# Sequence variants of a minibinder against an acyl-CoA N-acyltransferase

Target acyl-CoA N-acyltransferase, possibly a single domain of it: MSALPEILRLILGLAIYEKAPESAQATPALLKQNLFGAHPYAHTLLAFVDGKAVAIAMYFFNFSTWKGKPGLYLEDLFVEPEYRKMGIGKALFGELGRVAEVHECGRMDWSVLKWNQPSIDFYEKALGAFGMKEWEGMRLEEEGIKGLRRLRVPEATAPQ

Starting minibinder, 63 residues: DDDDEETEGKTILFIFNVNTEELPYAVILNEDGKSDDDIRVKLSKKLRKEARKMKKEFFKDVQ

The two are predicted to dock like this:
């Protein structure tokens, strides 16, 4: 048993829970390259019970320009269904809080699907988190990113 | 081993940061599913041995 297959299994479990299993396109090679290469883009917590990986949290650091401090962004959190209501989610948030404090983070952010009211209730009632109702998430995917090429100013002509 | 009295009959949760060399965070889960946060600071000799074994066996593909 090794870390990459277990991480992939738990990511797929989250994608299934979020009703988007076909959106889980990560491979062991991509995870190794982007999480454990020379520049890790995210950090991974794995929770074990009786030698079995049963939960995952993946996070990365961003920056709070308002405070001049790092922030922690929680990309994924998933607990296997048969291990829920055992406090594992709370324990993972406890460790995330410790990491945020060690790095002097000024905030911790994540997104939650709007239909997932049980999770929203947990975040608000147990953790004291609040929804950022005045903000909207925006996204470009790969083709949208490539389309930004049309906005680049040619080096030889800008500005005259 | 005598450190096992604190953990006997209890479920032990290990939380590893896969990207660091830090010792794992260990939590005792009681019957109500509540954690005891105080245990993270002091891993018993048995728990440290178990955590090192898990790290060696489960994370070698990412080391």
């Amino acid at each position: 048993m090794s870390a990459l297959p277990e991480i992939l299994r738990l990511i797929l479990g989250l994608a299934i829970y979020e009703k988007a299993p076909e959106s889980a396109q990560a491979t062991p090679a991509l995870l190794k390259q982007n999480l454990f290469g020379a520049h890790p883009y995210a950090h991974t917590l794995l929770a074990f019970v009786d030698g079995k990986a049963v939960a995952i949290a993946m996070y990365f650091f961003n920056f709070s320009t308002w405070k001049g401090k790092p922030g922690l962004y929680l990309e994924d959190l998933f607990v296997e269904p048969e291990y829920r209501k055992m406090g594992i989610g709370k324990a993972l948030f406890g460790e995330l809080g410790r990491v945020a404090e060690v790095h002097e983070c000024g905030r911790m952010d994540w997104s939650v699907l709007k239909w997932n009211q049980p999770s929203i209730d947990f975040y608000e009632k147990a953790l004291g988190a609040f929804g950022m109702k005045e903000w909207e998430g925006m996204r470009l995917e790969e083709e949208g990113i490539k389309g930004l090429r049309r906005l680049r100013v040619p080096e030889a002509t800008a500005p005259q | 081993d005598d450190d096992d009295e604190e953990t006997e009959g209890k479920t032990i949760l290990f939380i590893f940061n896969v990207n660091t060399e830090e010792l794992p965070y260990a939590v005792i889960l009681n019957e109500d599913g509540k954690s005891d946060d105080d245990i993270r600071v002091k891993l018993s000799k048995k728990l440290r041995k178990e955590a090192r074994k898990m790290k060696k066996e489960f994370f070698k593909d990412v080391q």

The site centred on a target strand, Thr44 to Phe48, which paired with the binder's first strand and the following loop through backbone hydrogen bonds. On one side, the binder's second helix and tail met target Phe48 and the target's N-terminus. On the other, the binder faced a target helix bearing Ala91, Glu95 and Arg98.

All structures and outcomes here reflect a computational view of the interface, and none was measured in a laboratory. Each variant was made from, and compared with, the best design so far, called the incumbent.

(1) Y25S gave a better predicted binder and became the incumbent. On the binder's second strand, Tyr25 had only grazed target Glu95, whereas serine formed a hydrogen bond with it. The shorter side chain probably placed its hydroxyl better for the carboxylate.

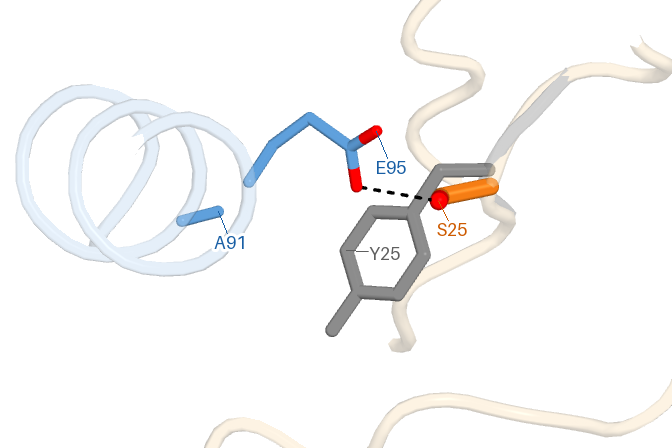
Y25S beside target Ala91 and Glu95, with the old side chain gray, the new one orange and target residues blue. Throughout, dashed lines are the polar contacts of just the one model drawn; the text counts only contacts that most of the models share.

(2) N17T was predicted to be neutral and was not kept. In the first strand, threonine preserved the contact with target Leu45 but lost the hydrogen bond to target Tyr59. Binder Asn19 also lost its bonds to the target backbone, while binder Phe59 gained contact with target Leu46.

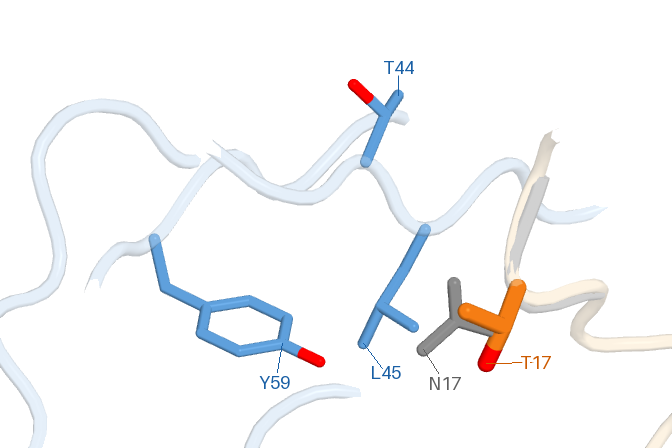
N17T with target Thr44, Leu45 and Tyr59.

(3) N30F made no appreciable difference to predicted binding, and the incumbent stood. Both side chains merely brushed target Met86 from a binder loop, so the added ring apparently had little surface to bury against.

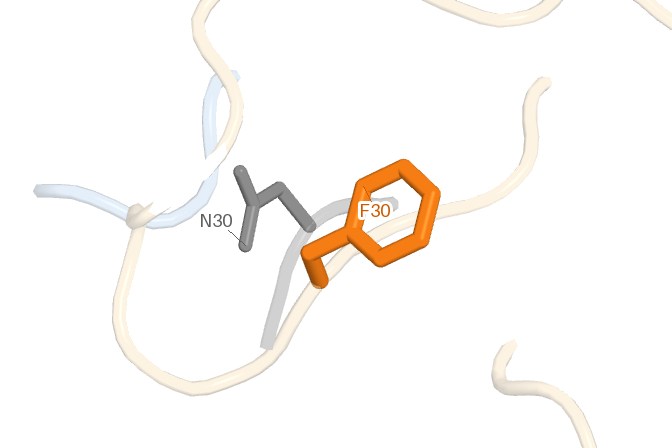
N30F, with no target residue near enough to be drawn.

(4) R40F was predicted to be beneficial and was carried forward. This loop position exchanged a salt bridge to target Glu95 for packing against target Ala91 and Gly94. Such small residues leave a shallow patch on a helix, which may suit a nonpolar neighbour better than a long, charged one. Binder Asp38 also came against target Gly87.

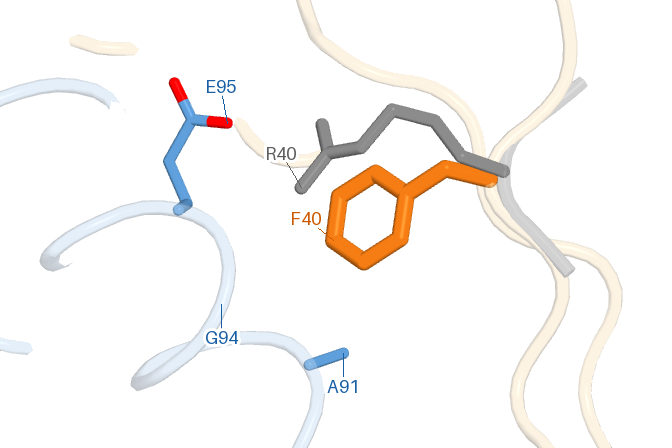
R40F with target Ala91, Gly94 and Glu95.

(5) S25T/F58L was a poorer predicted binder and was discarded. Threonine retained the hydrogen bond to target Glu95. In the second helix, Leu58 still met target Ala3 and Phe48 but no longer reached Met1 or Glu6, and binder Asn19, Phe40 and Phe59 each lost some packing. The cost could not be assigned to either mutation.

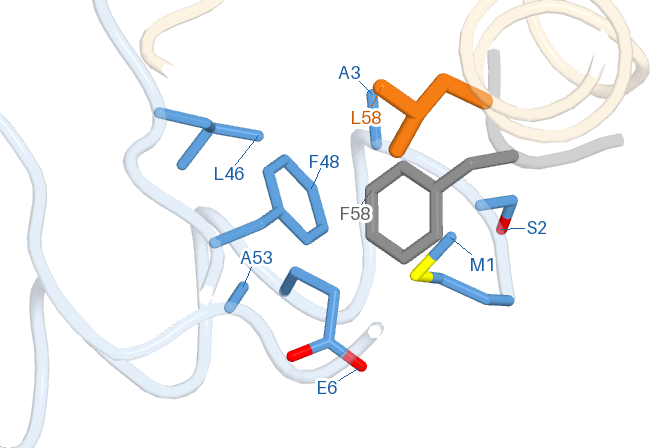
F58L with target Met1, Ala3, Glu6 and Phe48.

(6) The pair N17D/F58H was neutral in the prediction and was not adopted. Asp17 lost the hydrogen bond to target Tyr59, while His58 kept contact with target Met1 and Phe48 and the backbone bond to Ala3. The salt bridge from binder Glu22 to target Arg98 also disappeared without evident net cost.

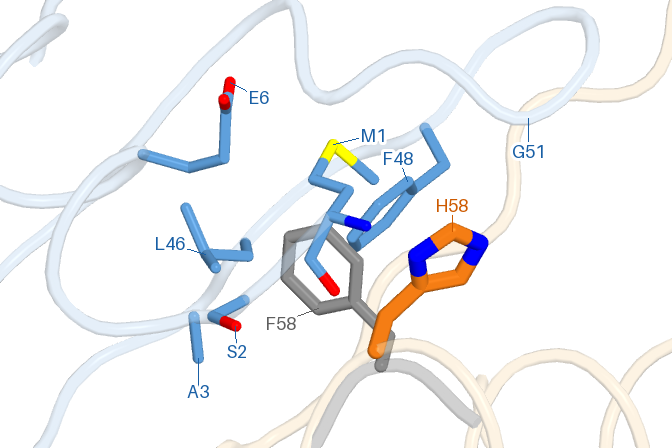
F58H with target Met1, Ala3 and Phe48.

(7) L13I/N19Q was predicted to be strongly deleterious and was dropped. In the first strand, Ile13 held target Ile88 but lost Ala47. In the following loop, Gln19 kept asparagine's bonds to the target backbone and added one to Ala42. Binder Leu29, Asp38 and Phe59 lost packing, hinting at a shifted fit, but the local contacts did not explain so large a penalty.

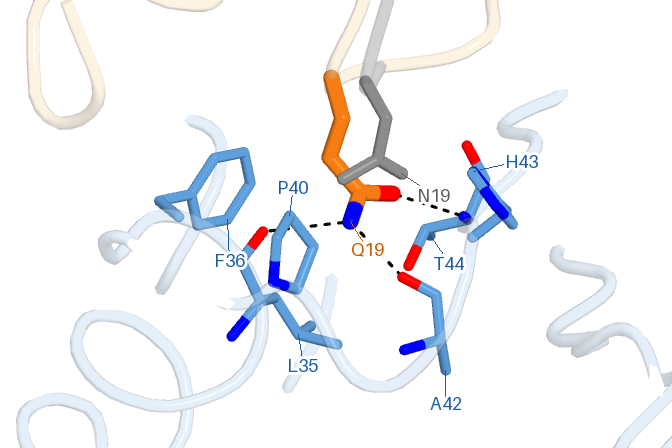
N19Q with target Leu35, Phe36, Ala42, His43 and Thr44.

(8) V18L/F58I yielded a better predicted binder, and both mutations entered the incumbent. Just past the first strand, Leu18 kept valine's contacts with target Phe36, Thr44 and Leu46 and also reached Ile7. Ile58 touched less of the target's N-terminus but held Ala3 and Phe48. Fuller occupation of the hydrophobic pocket by leucine was a plausible cause, although neither mutation was tested alone.

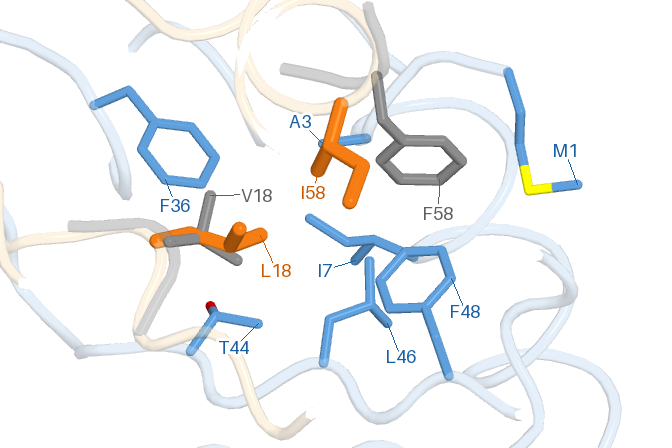
V18L and F58I with target Ala3, Ile7, Phe36, Leu46 and Phe48.

(9) L18E/N19V was a far poorer predicted binder and was rejected. Glu18 kept the backbone bond to target Thr44 but withdrew from Ile7 and Leu46, and Val19 made no lasting contact. A carboxylate is costly to bury and valine's side chain cannot form hydrogen bonds, so both mutations may have contributed.

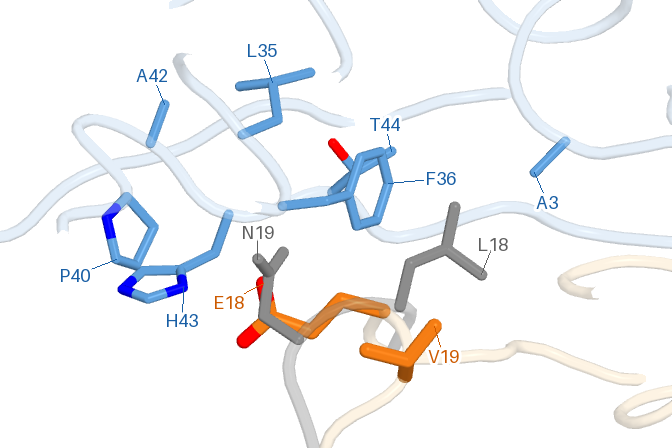
L18E and N19V with target Leu35, Phe36, His43 and Thr44.

(10) For L13W/M54Q, the predicted effect was strongly deleterious, and the incumbent remained. Trp13 left target Ala47 and spread across Val49, Tyr83, Met86 and Ile88. In the second helix, Gln54 lost methionine's contact with target Phe48. An oversized ring, the loss of nonpolar cover, or both could have been responsible.

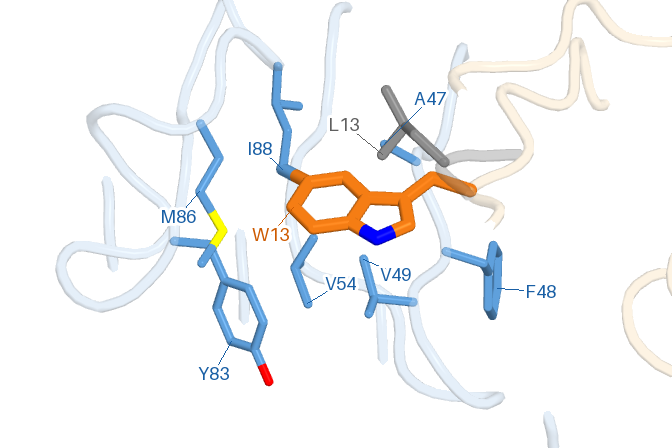
L13W with target Ala47, Val49, Tyr83, Met86 and Ile88.

(11) V27Y/D38A was predicted to be beneficial and replaced the incumbent. On the second strand, Tyr27 kept valine's contact with target Ala91 and extended to Glu95, lying against it and forming a hydrogen bond. In the loop, Ala38 met target Gly87 as aspartate had, and binder Asp36 gained a salt bridge to target Lys90. Tyrosine seemed suited to this partly polar helix face, but its contribution was not isolated.

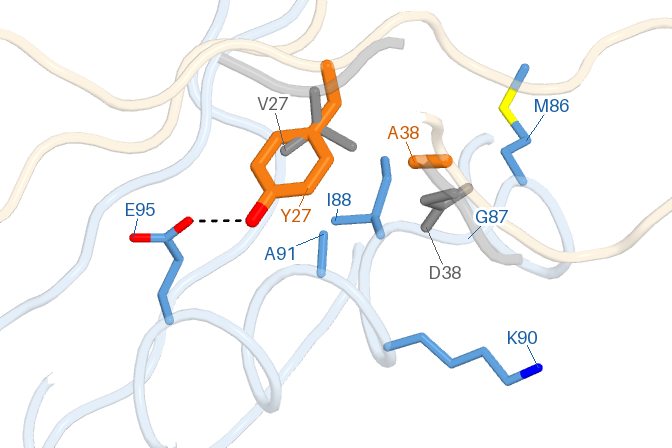
V27Y and D38A with target Gly87, Lys90, Ala91 and Glu95.

(12) F14M/G33D left predicted binding about the same and was not retained. In the first strand, Met14 preserved the backbone hydrogen bond to target Phe48. Binder loop position 33 had no persistent target contact as either glycine or aspartate.

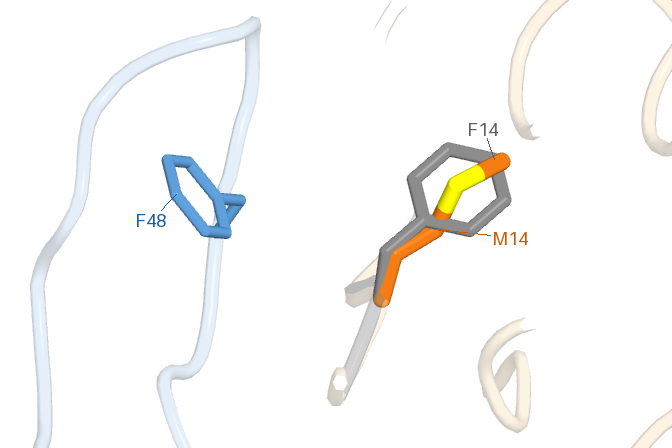
F14M, from the double mutant, with target Phe48.

(13) F14M alone was likewise predicted to be neutral, so the binder kept Phe14. Both residues engaged target Phe48 through the main chain, which probably explained why the side chain mattered little.

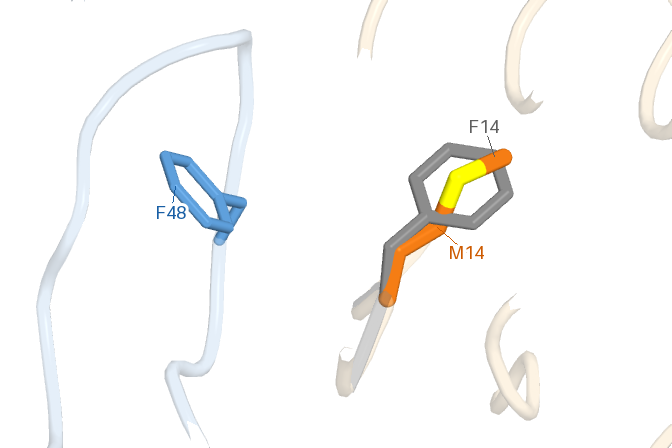
F14M as a single mutation, with target Phe48.

(14) N17D by itself was neither a better nor a poorer predicted binder and was set aside. Aspartate stayed against target Leu45 without bonding to Tyr59. Together with the threonine variant, this suggested that the hydrogen bond was dispensable.

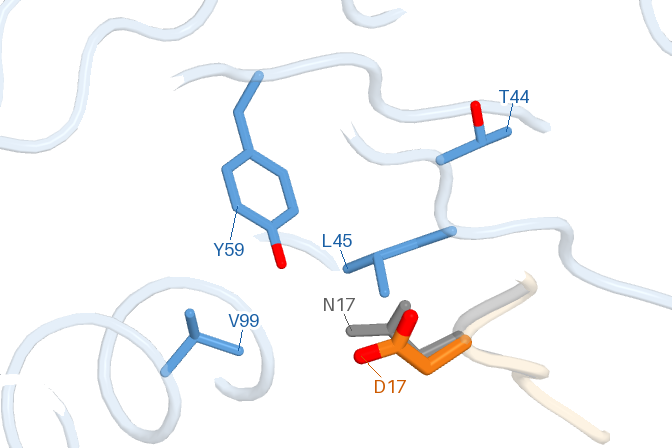
N17D with target Thr44, Leu45, Tyr59 and Val99.

(15) F40A/I58V had a neutral predicted effect, leaving the incumbent in place. By this stage binder Phe40 only skimmed target Glu95, and alanine made no stable contact. The earlier gain at this position may therefore have owed something to removing arginine. Val58 kept its contact with target Phe48 and its backbone bond to Ala3.

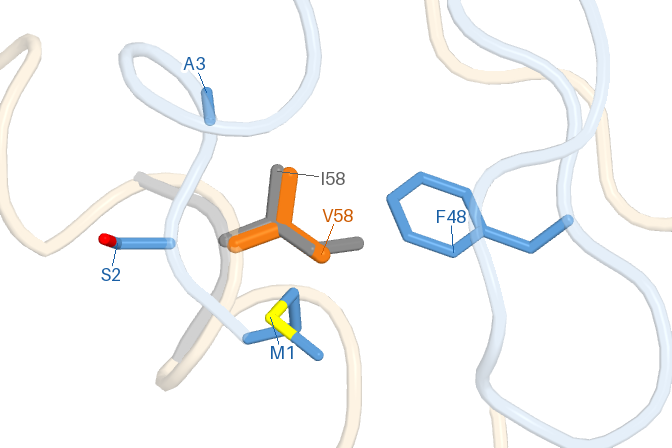
I58V with target Met1, Ser2, Ala3 and Phe48.

(16) L13K/I58Y produced a much poorer predicted binder and was discarded. Lys13 touched target Val49 but lost Ile88, and Tyr58 met target Met1 instead of Phe48. Binder Tyr27 also lost its hold on target Glu95. Both mutations gave up hydrophobic contacts, a likely source of the penalty, though their shares were unresolved.

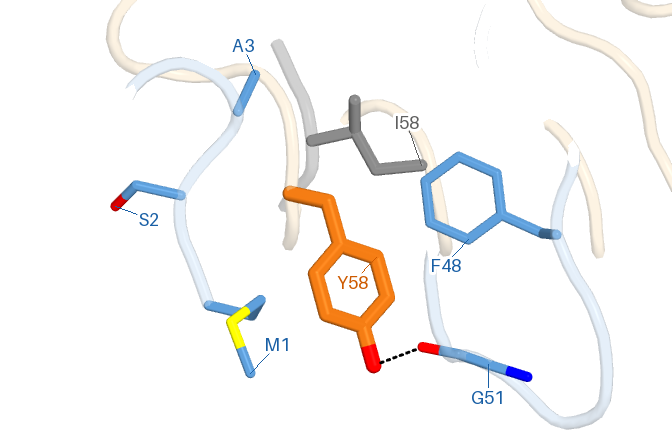
I58Y with target Met1, Ala3 and Phe48.

(17) L18M was predicted to be neutral and was not taken forward. Methionine retained target Phe36, Thr44 and Leu46 but not Ile7. Nonpolar bulk thus appeared sufficient here, without that particular contact.

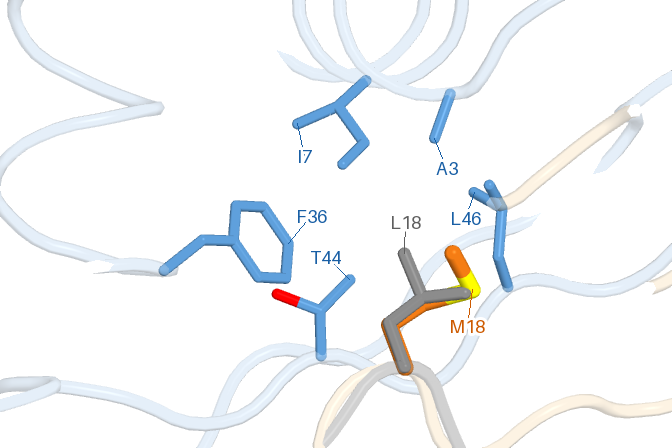
L18M with target Ile7, Phe36, Thr44 and Leu46.

(18) L29I/M54I was a comparable predicted binder and did not displace the incumbent. Loop residue Ile29 kept target Val49 but lost Met86 and Ile88, while Ile54 still covered target Phe48. Binder Asp36 gained contact with target Lys85, and binder Glu31 approached the like charge of target Asp50, with no clear net effect.

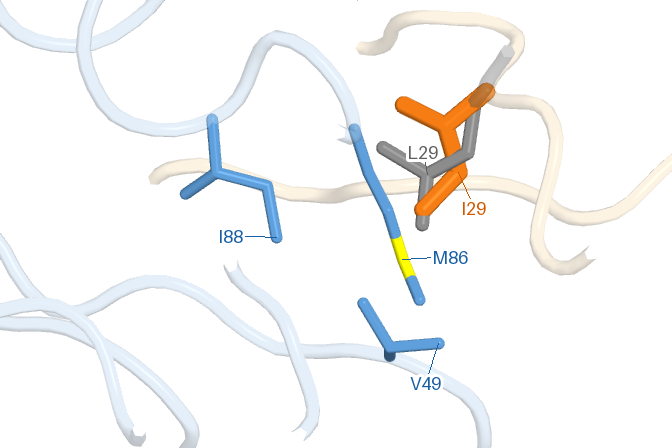
L29I with target Val49, Met86 and Ile88.

(19) S25R/D61Y was predicted to be deleterious and was not kept. Arg25 replaced serine's hydrogen bond to target Glu95 with a salt bridge, but lay near the positive charge of target Arg98. In the tail, Asp61 had bonded to target Ser2 and the backbone of Ala3 and Leu4, whereas tyrosine only rested against Ser2. Either repulsion or the loss of this network could have accounted for the decline.

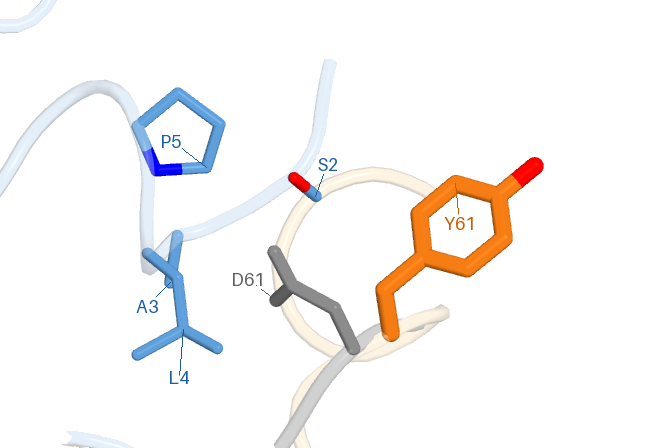
D61Y with target Ser2, Ala3, Leu4 and Pro5.

The best design overall was variant 11, carrying V18L/Y25S/V27Y/D38A/R40F/F58I. It was a far better predicted binder than the start, and its interface was modelled with confidence.

Final sequence: DDDDEETEGKTILFIFNLNTEELPSAYILNEDGKSDDAIFVKLSKKLRKEARKMKKEIFKDVQ

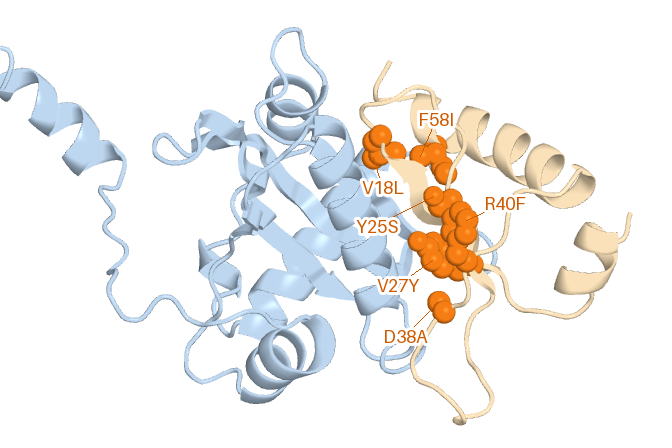
The final complex, with the target pale blue, the binder pale orange and side chains that differ from the start as orange spheres.

The predictions favored a binder that paired its backbone with the target strand through positions 14, 16 and 18 and flanked that pairing with nonpolar side chains of moderate size. Binder Leu13 and Ile15 lay between the target's strand and helix, and leucine or methionine at position 18 suited the pocket at target Phe36 and Leu46. Target Phe48 was covered by methionine or isoleucine at binder position 54 and isoleucine or valine at 58.

Among polar contacts, the favored design offered the hydroxyls of Ser25 and Tyr27 to target Glu95, and acidic loop residues to target Lys90 and Arg98. Binder Asn19 and Asp61 bonded to the target backbone. Binder positions 14, 17, 30 and 33 tolerated the substitutions tried, and position 40 did better with phenylalanine than with arginine.

The predictions disfavored variants that replaced binder Leu13 or Asn19, put a charge at 18 or 25, or placed glutamine at 54 or tyrosine at 58 or 61, as well as the conservative pair S25T/F58L. All of these cautions came from double mutants, so they applied most securely to the combinations tested.